Target, 5-carboxymethyl-2-hydroxymuconate Delta-isomerase: MPHLRIEYSPGLAARLDMDGLCRAAHRAMVETGVFPLAGIRVRAFCADHCIVADDHPDNDFAALILTVGAGRTTETLQQAGAHIWDAVRAYLAEPLASPHFALSLDIRESNPDLSWKDTPIHGRLSKKD

Starting design, a 63-residue helical minibinder: MSYTRSELWRRADAGLTKEELIERALKRMARVTRAYREGRITRQQFVQAMGKSIRYLADVLAR

This is the structural model for those sequences.
Amino acid sequence: MPHLRIEYSPGLAARLDMDGLCRAAHRAMVETGVFPLAGIRVRAFCADHCIVADDHPDNDFAALILTVGAGRTTETLQQAGAHIWDAVRAYLAEPLASPHFALSLDIRESNPDLSWKDTPIHGRLSKKD
Amino acid sequence: MSYTRSELWRRADAGLTKEELIERALKRMARVTRAYREGRITRQQFVQAMGKSIRYLADVLAR
Repeated sequence: MPHLRIEYSPGLAARLDMDGLCRAAHRAMVETGVFPLAGIRVRAFCADHCIVADDHPDNDFAALILTVGAGRTTETLQQAGAHIWDAVRAYLAEPLASPHFALSLDIRESNPDLSWKDTPIHGRLSKKD
Repeated sequence: MSYTRSELWRRADAGLTKEELIERALKRMARVTRAYREGRITRQQFVQAMGKSIRYLADVLAR
């Protein structure tokens, strides 16, 4: 952990490089300094079907859900979330300037009693030659 | 209380001419088509987005 899930409309993919959004978000997550690098996962999913608000055909969305492990204060998560939010908003500045866009970021904390992780990448990234 | 998509769209489009709305719809359809041709969206995603654009254009033309 942390895991960032990005859900988005097909119309957004037609306007922007969604791999670029993933890279901007990943960079922002690293820059916060509060997440272990080996735990970072960013993935994006285009909706096969979606209805946004009034269903106007110009409407697009991106919905970001950041799932984090337990043990950080709300203040720390708010600061990390704000940093990620600013980077995402900067990347999505063009659609945000339109009255036909919806963007959200929600942070969710996993229950440590209901979480299992086995990430050999941690070992590789902590190694010295 | 219940609003049709057509009623909501007309409110969102206030201040724009019919010709402007047609041009925007055709431009969006071209972008979606290009995205499909370039493999950035799937056939299902293309059909969904194009279908919505066609329904909208029909509504604009009927205004």

The site on the target spanned a helical patch (P10, G11, A13, A14 and R15), strand residue C46, and loop residues A47 to C50, D54 to D58 and H100. All structures and binding effects here were computed, not measured. Each variant was built on, and compared with, the incumbent, meaning the best design so far.

## Variant 1: Q45R

Binder Q45, in helix 3, had no assignable contacts because the starting design could not be placed reliably on the target. When Q45R was introduced, the predicted complex was weaker. Its placement was also uncertain, so contacts offered no explanation.

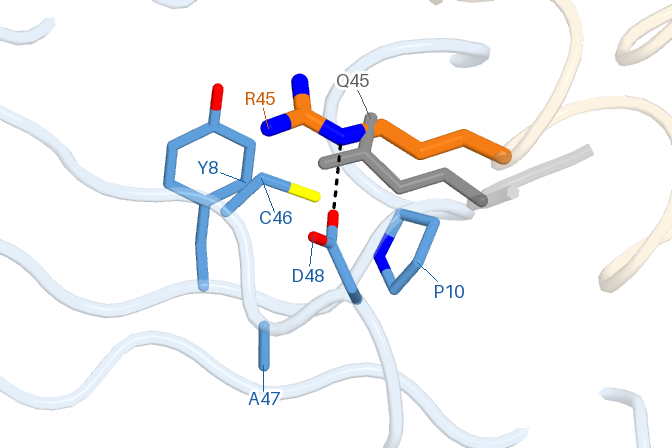
Q45R near target P10, C46 and D48, with the old side chain gray, the new one orange and target residues blue. Only one of the repeated predictions is pictured each time, with dashes for its possible hydrogen bonds; the discussion ignores those that don't recur across predictions.

## Variant 2: R5Q, Q48M and I54L

These replacements fell in helices 1 and 3 of the still unplaced starting design. Predicted affinity improved, and this variant became the incumbent.

A defined interface appeared. Binder Q5 hydrogen-bonded to the backbone of target D54, M48 packed against target P10 and H49, and L54 made no lasting contact. Flexible, nonpolar methionine plausibly suited those rings, but no replacement could be credited individually.

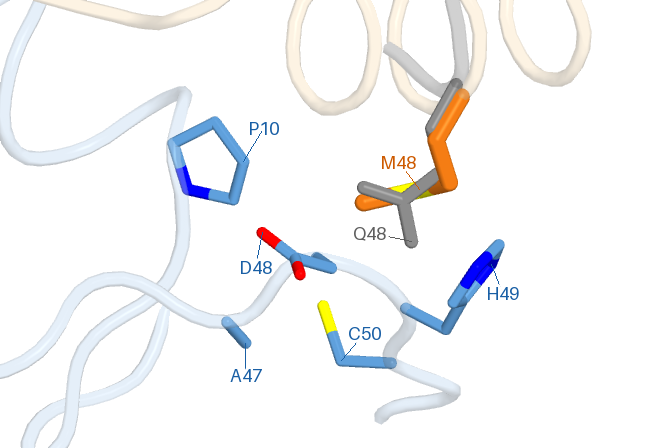
Q48M beside target P10, D48 and H49.

## Variant 3: W9H, R31I and Q45L

Binder W9, in helix 1, lay against target D55 to P57 and hydrogen-bonded to the D54 and D55 backbone. R31, in helix 2, sat near the like-charged target R15. Q45 touched target P10 and hydrogen-bonded to D48 and the C46 backbone.

Given these replacements, expected binding was greatly diminished, with no reliable placement. Leucine cannot make glutamine's hydrogen bonds and histidine covers less surface than tryptophan, which may have outweighed any relief of charge repulsion.

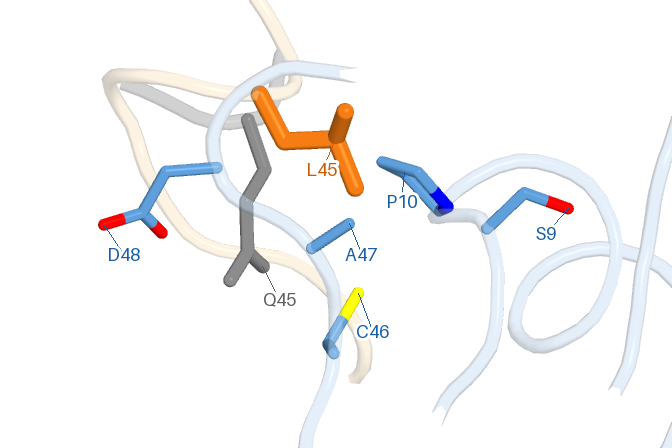
Q45L near target P10, C46 and D48, overlaid on the earlier design's pose.

## Variant 4: L8V and K52R

Binder L8, in helix 1, rested on target D54. K52, in helix 3, formed a salt bridge with target D55, touched P57 and hydrogen-bonded to the C50 backbone.

The pair was predicted to be unfavorable, and the binding mode became uncertain. Valine has less reach and suits helices less well, while arginine's broad tip may not have fitted lysine's space. Either could have been responsible.

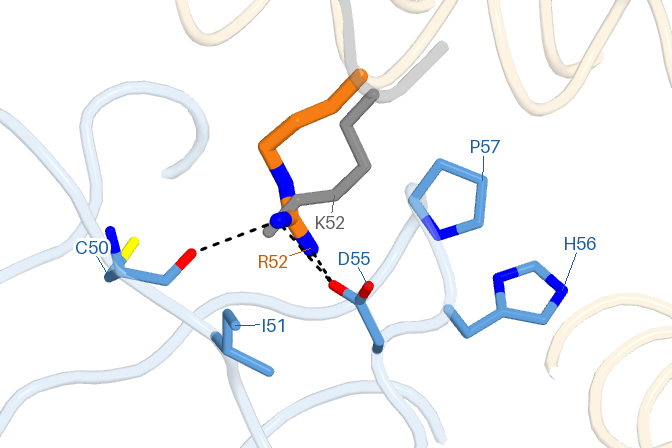
K52R among target C50, D55 and P57.

## Variant 5: L8K, A12M and R28H

In helix 1, binder L8 leaned on target D54, and A12 grazed D54 and H56. R28, in helix 2, hydrogen-bonded to the target's P57 and D58 backbone and paired with D60.

With these replacements, the modelled complex was much weaker and lacked a dependable pose. Shorter, mostly neutral histidine probably could not stand in for arginine, though crowding from methionine or the lost leucine could also have mattered.

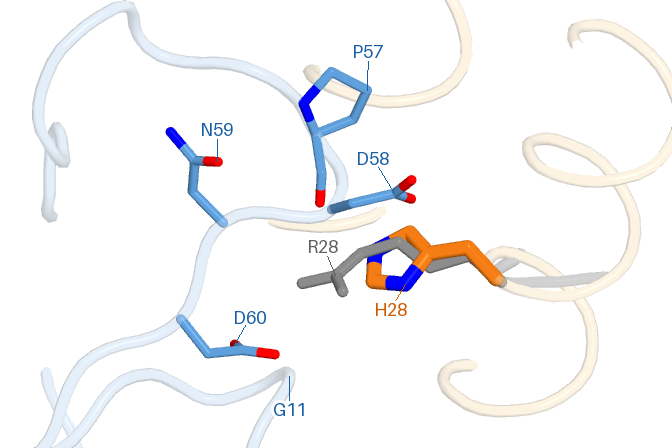
R28H near target P57, D58 and D60.

## Variant 6: V47R and S53D

Both positions lay in binder helix 3, where V47 had no persistent target contact and S53 only brushed target P57. Affinity was predicted to improve, and both replacements were kept.

Neither residue gained a contact. Instead, binder R28 switched its salt bridge from target D60 to D58 and lost its hydrogen bond to the D58 backbone, while binder R24 let go of target H100. Any benefit was presumably indirect.

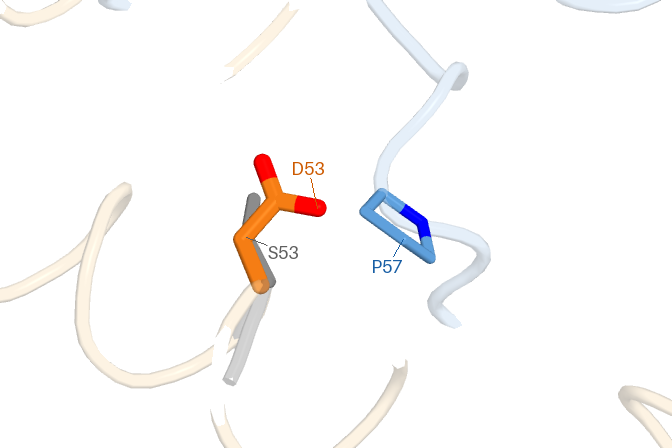
S53D next to target P57.

## Variant 7: Q5Y, W9S and R28N

Binder Q5 and W9 hydrogen-bonded to the target backbone around D54, and R28 held the salt bridge to target D58. Given this trio, expected binding fell sharply, and no clear pose survived. Serine and asparagine removed a large ring and a positive charge facing the acidic loop, a likely cost, although the effects were not separated.

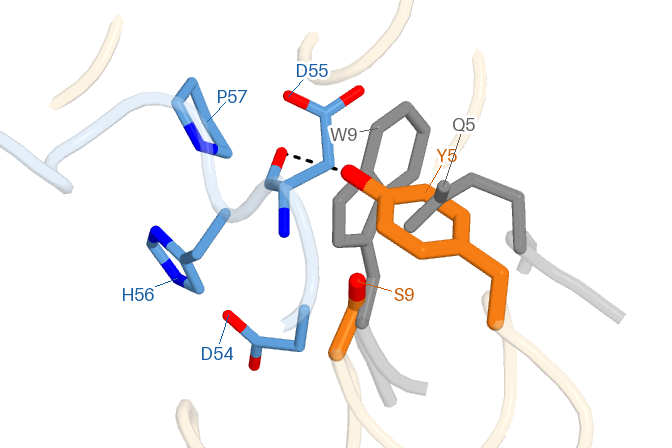
Q5Y and W9S along target D54 to P57.

## Variant 8: M1G

Binder M1, at the N-terminus, made no regular contact with the target. M1G had essentially no predicted effect, and the incumbent stayed. Glycine made no contact either, as suited a position outside the interface.

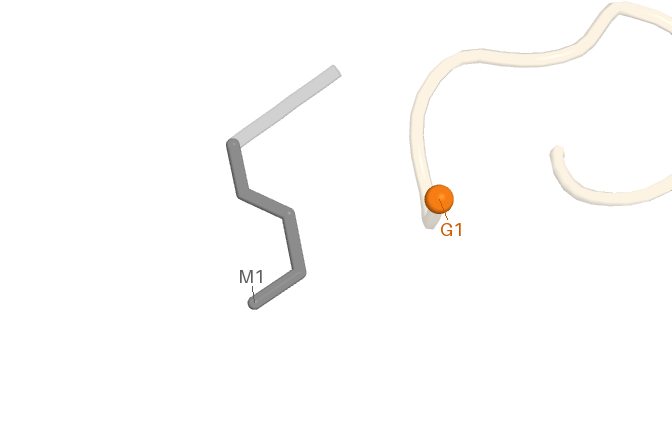
M1G, with the old binder overlaid on the new pose and no target residue close enough to draw.

## Variant 9: A49L

Binder A49, in helix 3, did not consistently reach the target. When A49L was introduced, the predicted complex was tighter, giving a new incumbent.

Leucine packed against target P10 and G11. Elsewhere, binder R31 gained contact with target A14, and R28 lost its hydrogen bond to the P57 backbone. Proline and glycine offer an uncharged surface with little side-chain bulk, and the longer nonpolar leucine probably filled a gap above it.

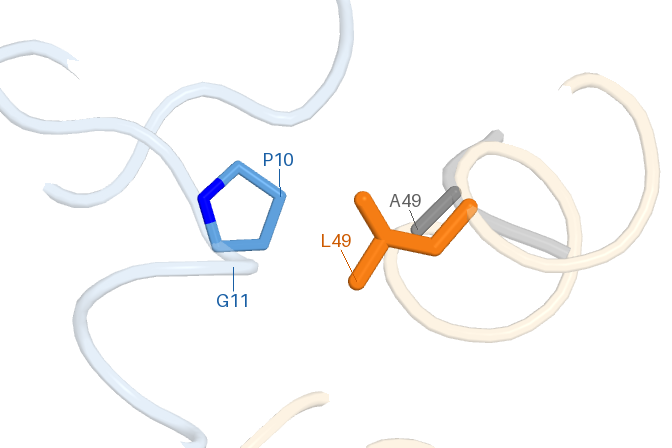
A49L against target P10 and G11.

## Variant 10: V32L, Q44N and Y56I

Binder V32, in helix 2, skimmed target A14. In helix 3, Q44 touched target D48 and hydrogen-bonded to H49, while Y56 lay against target H56 and P57.

Predicted affinity worsened greatly, and the placement was no longer trustworthy. Asparagine may have fallen short of H49, and isoleucine lacks tyrosine's flat face for packing on rings. Blame could not be assigned to one replacement.

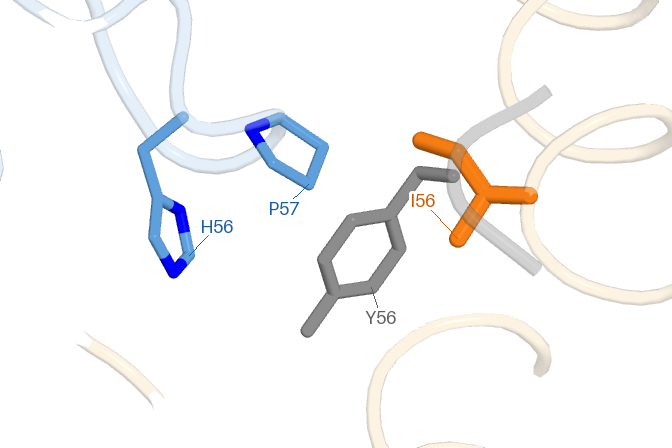
Y56I beside target H56 and P57.

## Variant 11: M1S

The binder's terminal M1 still had no stable partner on the target. Given M1S, expected binding was about the same, so methionine remained. Serine, like glycine, formed no lasting contact.

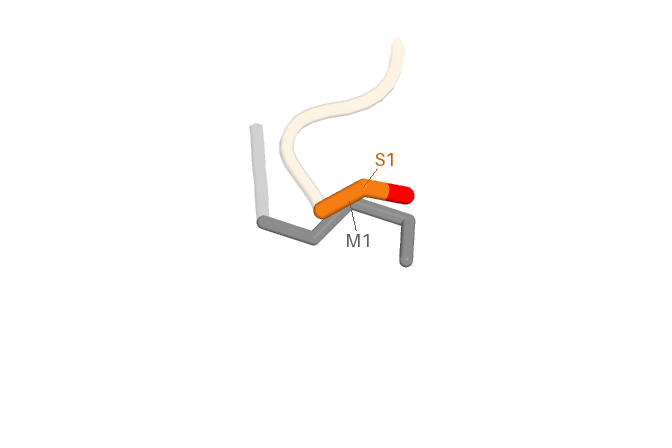
M1S, with no target residue near enough to show.

## Variant 12: V32E

Binder V32 made only glancing contact with target A14. V32E was computed to be favorable and was carried forward.

Glutamate touched A14 just as lightly, and binder R28 stopped packing against target D58, so the contacts did not explain the gain. Glutamate may have supported the helix better or offset nearby positive charge.

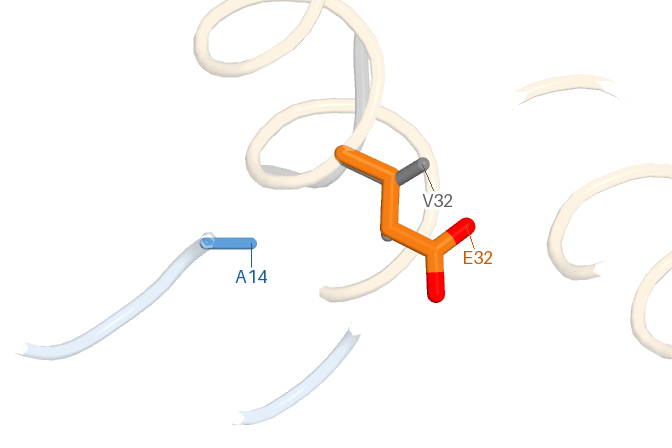
V32E near target A14.

## Variant 13: D53F

Binder D53 sat at the fringe of target P57. With D53F, the modelled complex was weaker.

Phenylalanine did pack against P57, but binder R28 lost that contact and moved onto target D58, close to the like-charged target R15. Binder W9 also lost its hydrogen bond to the target's D55 backbone. The bulky ring seemed to gain its contact at its neighbors' expense.

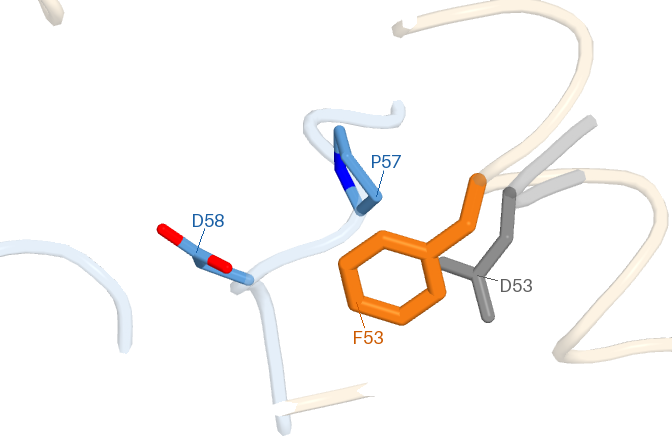
D53F beside target P57 and D58.

## Variant 14: S2V and E23A

Neither binder S2, in the N-terminal loop, nor E23, in helix 2, engaged the target steadily. Predicted affinity improved, and the pair joined the incumbent.

No new contacts accounted for this. Alanine favors helices, and removing a negative charge might help near an acidic site, but both ideas remained conjecture.

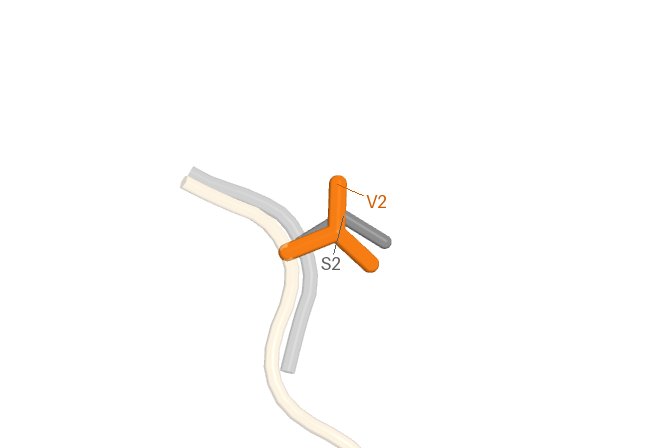
S2V, with no target residue within drawing range.

## Variant 15: Q5M

Binder Q5 hydrogen-bonded to the backbone of target D54. Given Q5M, expected binding was diminished.

Methionine packed on D54 without that bond, and binder W9 lost touch with target P57. Since the side chains are similar in size, the result suggested that glutamine's polar amide mattered.

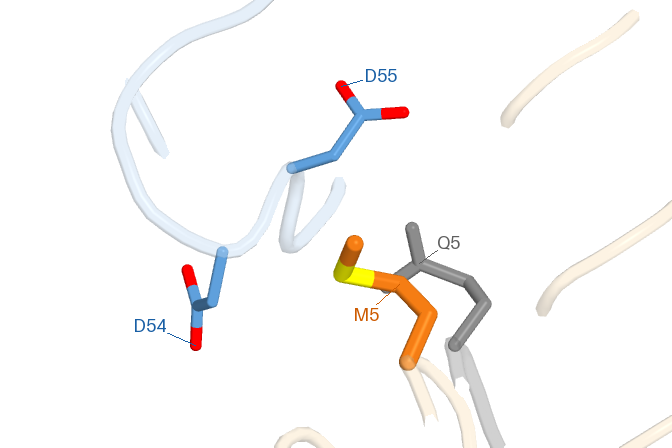
Q5M near target D54 and D55.

## Variant 16: Q5Y and Q45H

Both binder glutamines hydrogen-bonded to the target backbone, Q5 at D54 and Q45 at C46. Q45 also bonded to target D48 and touched P10. The pair was predicted to be strongly unfavorable.

Tyrosine packed on target D54 and D55, and histidine kept the D48 bond, but both backbone bonds vanished. Binder W9 left target P57, and binder I41 shifted from target P10 to A13. Rigid rings apparently could not reproduce the glutamines' geometry, though their separate costs were unknown.

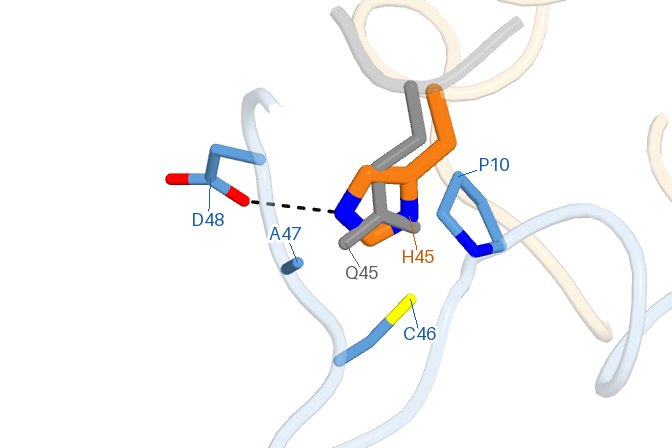
Q45H among target P10, C46 and D48.

## What the target wants

The best design came from variant 14 and was predicted to bind far better than the start, with a confidently modelled interface. It carried S2V, R5Q, E23A, V32E, V47R, Q48M, A49L, S53D and I54L.

Final sequence: MVYTQSELWRRADAGLTKEELIARALKRMARETRAYREGRITRQQFRMLMGKDLRYLADVLAR

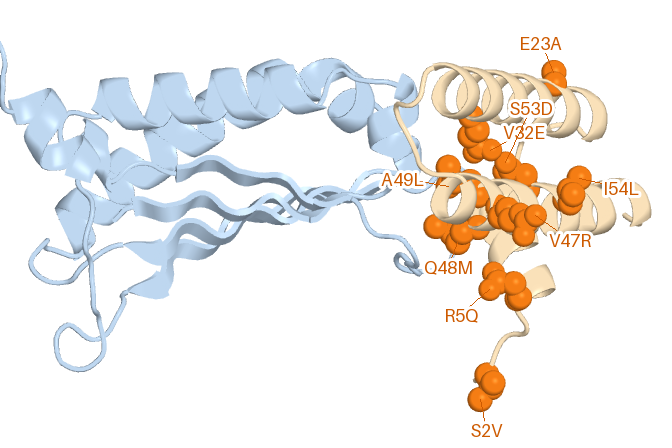
The final complex, with the target pale blue, the binder pale orange and side chains that differ from the start as orange spheres.

The predictions favored nonpolar packing around target P10 and G11, supplied by binder I41, M48 and L49, with leucine at 49 directly supported by a single replacement. Beside that patch, binder Q44 and Q45 provided hydrogen bonds to target C46, D48 and H49, and binder R40 reached the A13 and A14 backbone.

Along the target's D54 to D58 loop, the favored binder offered hydrogen bonds to the backbone from Q5 and W9, aromatic surface from W9 and Y56, packing from L8, and positive charge from R24, R28 and K52. Much of this evidence came from grouped replacements, so individual contributions remained uncertain.

The predictions argued against shrinking those side chains, trading the backbone-binding glutamines for nonpolar or ring-shaped residues, or putting a bulky aromatic at binder position 53. Position 1 was indifferent to the replacements tried, while other positions with little or no target contact offered predicted gains and were worth exploring.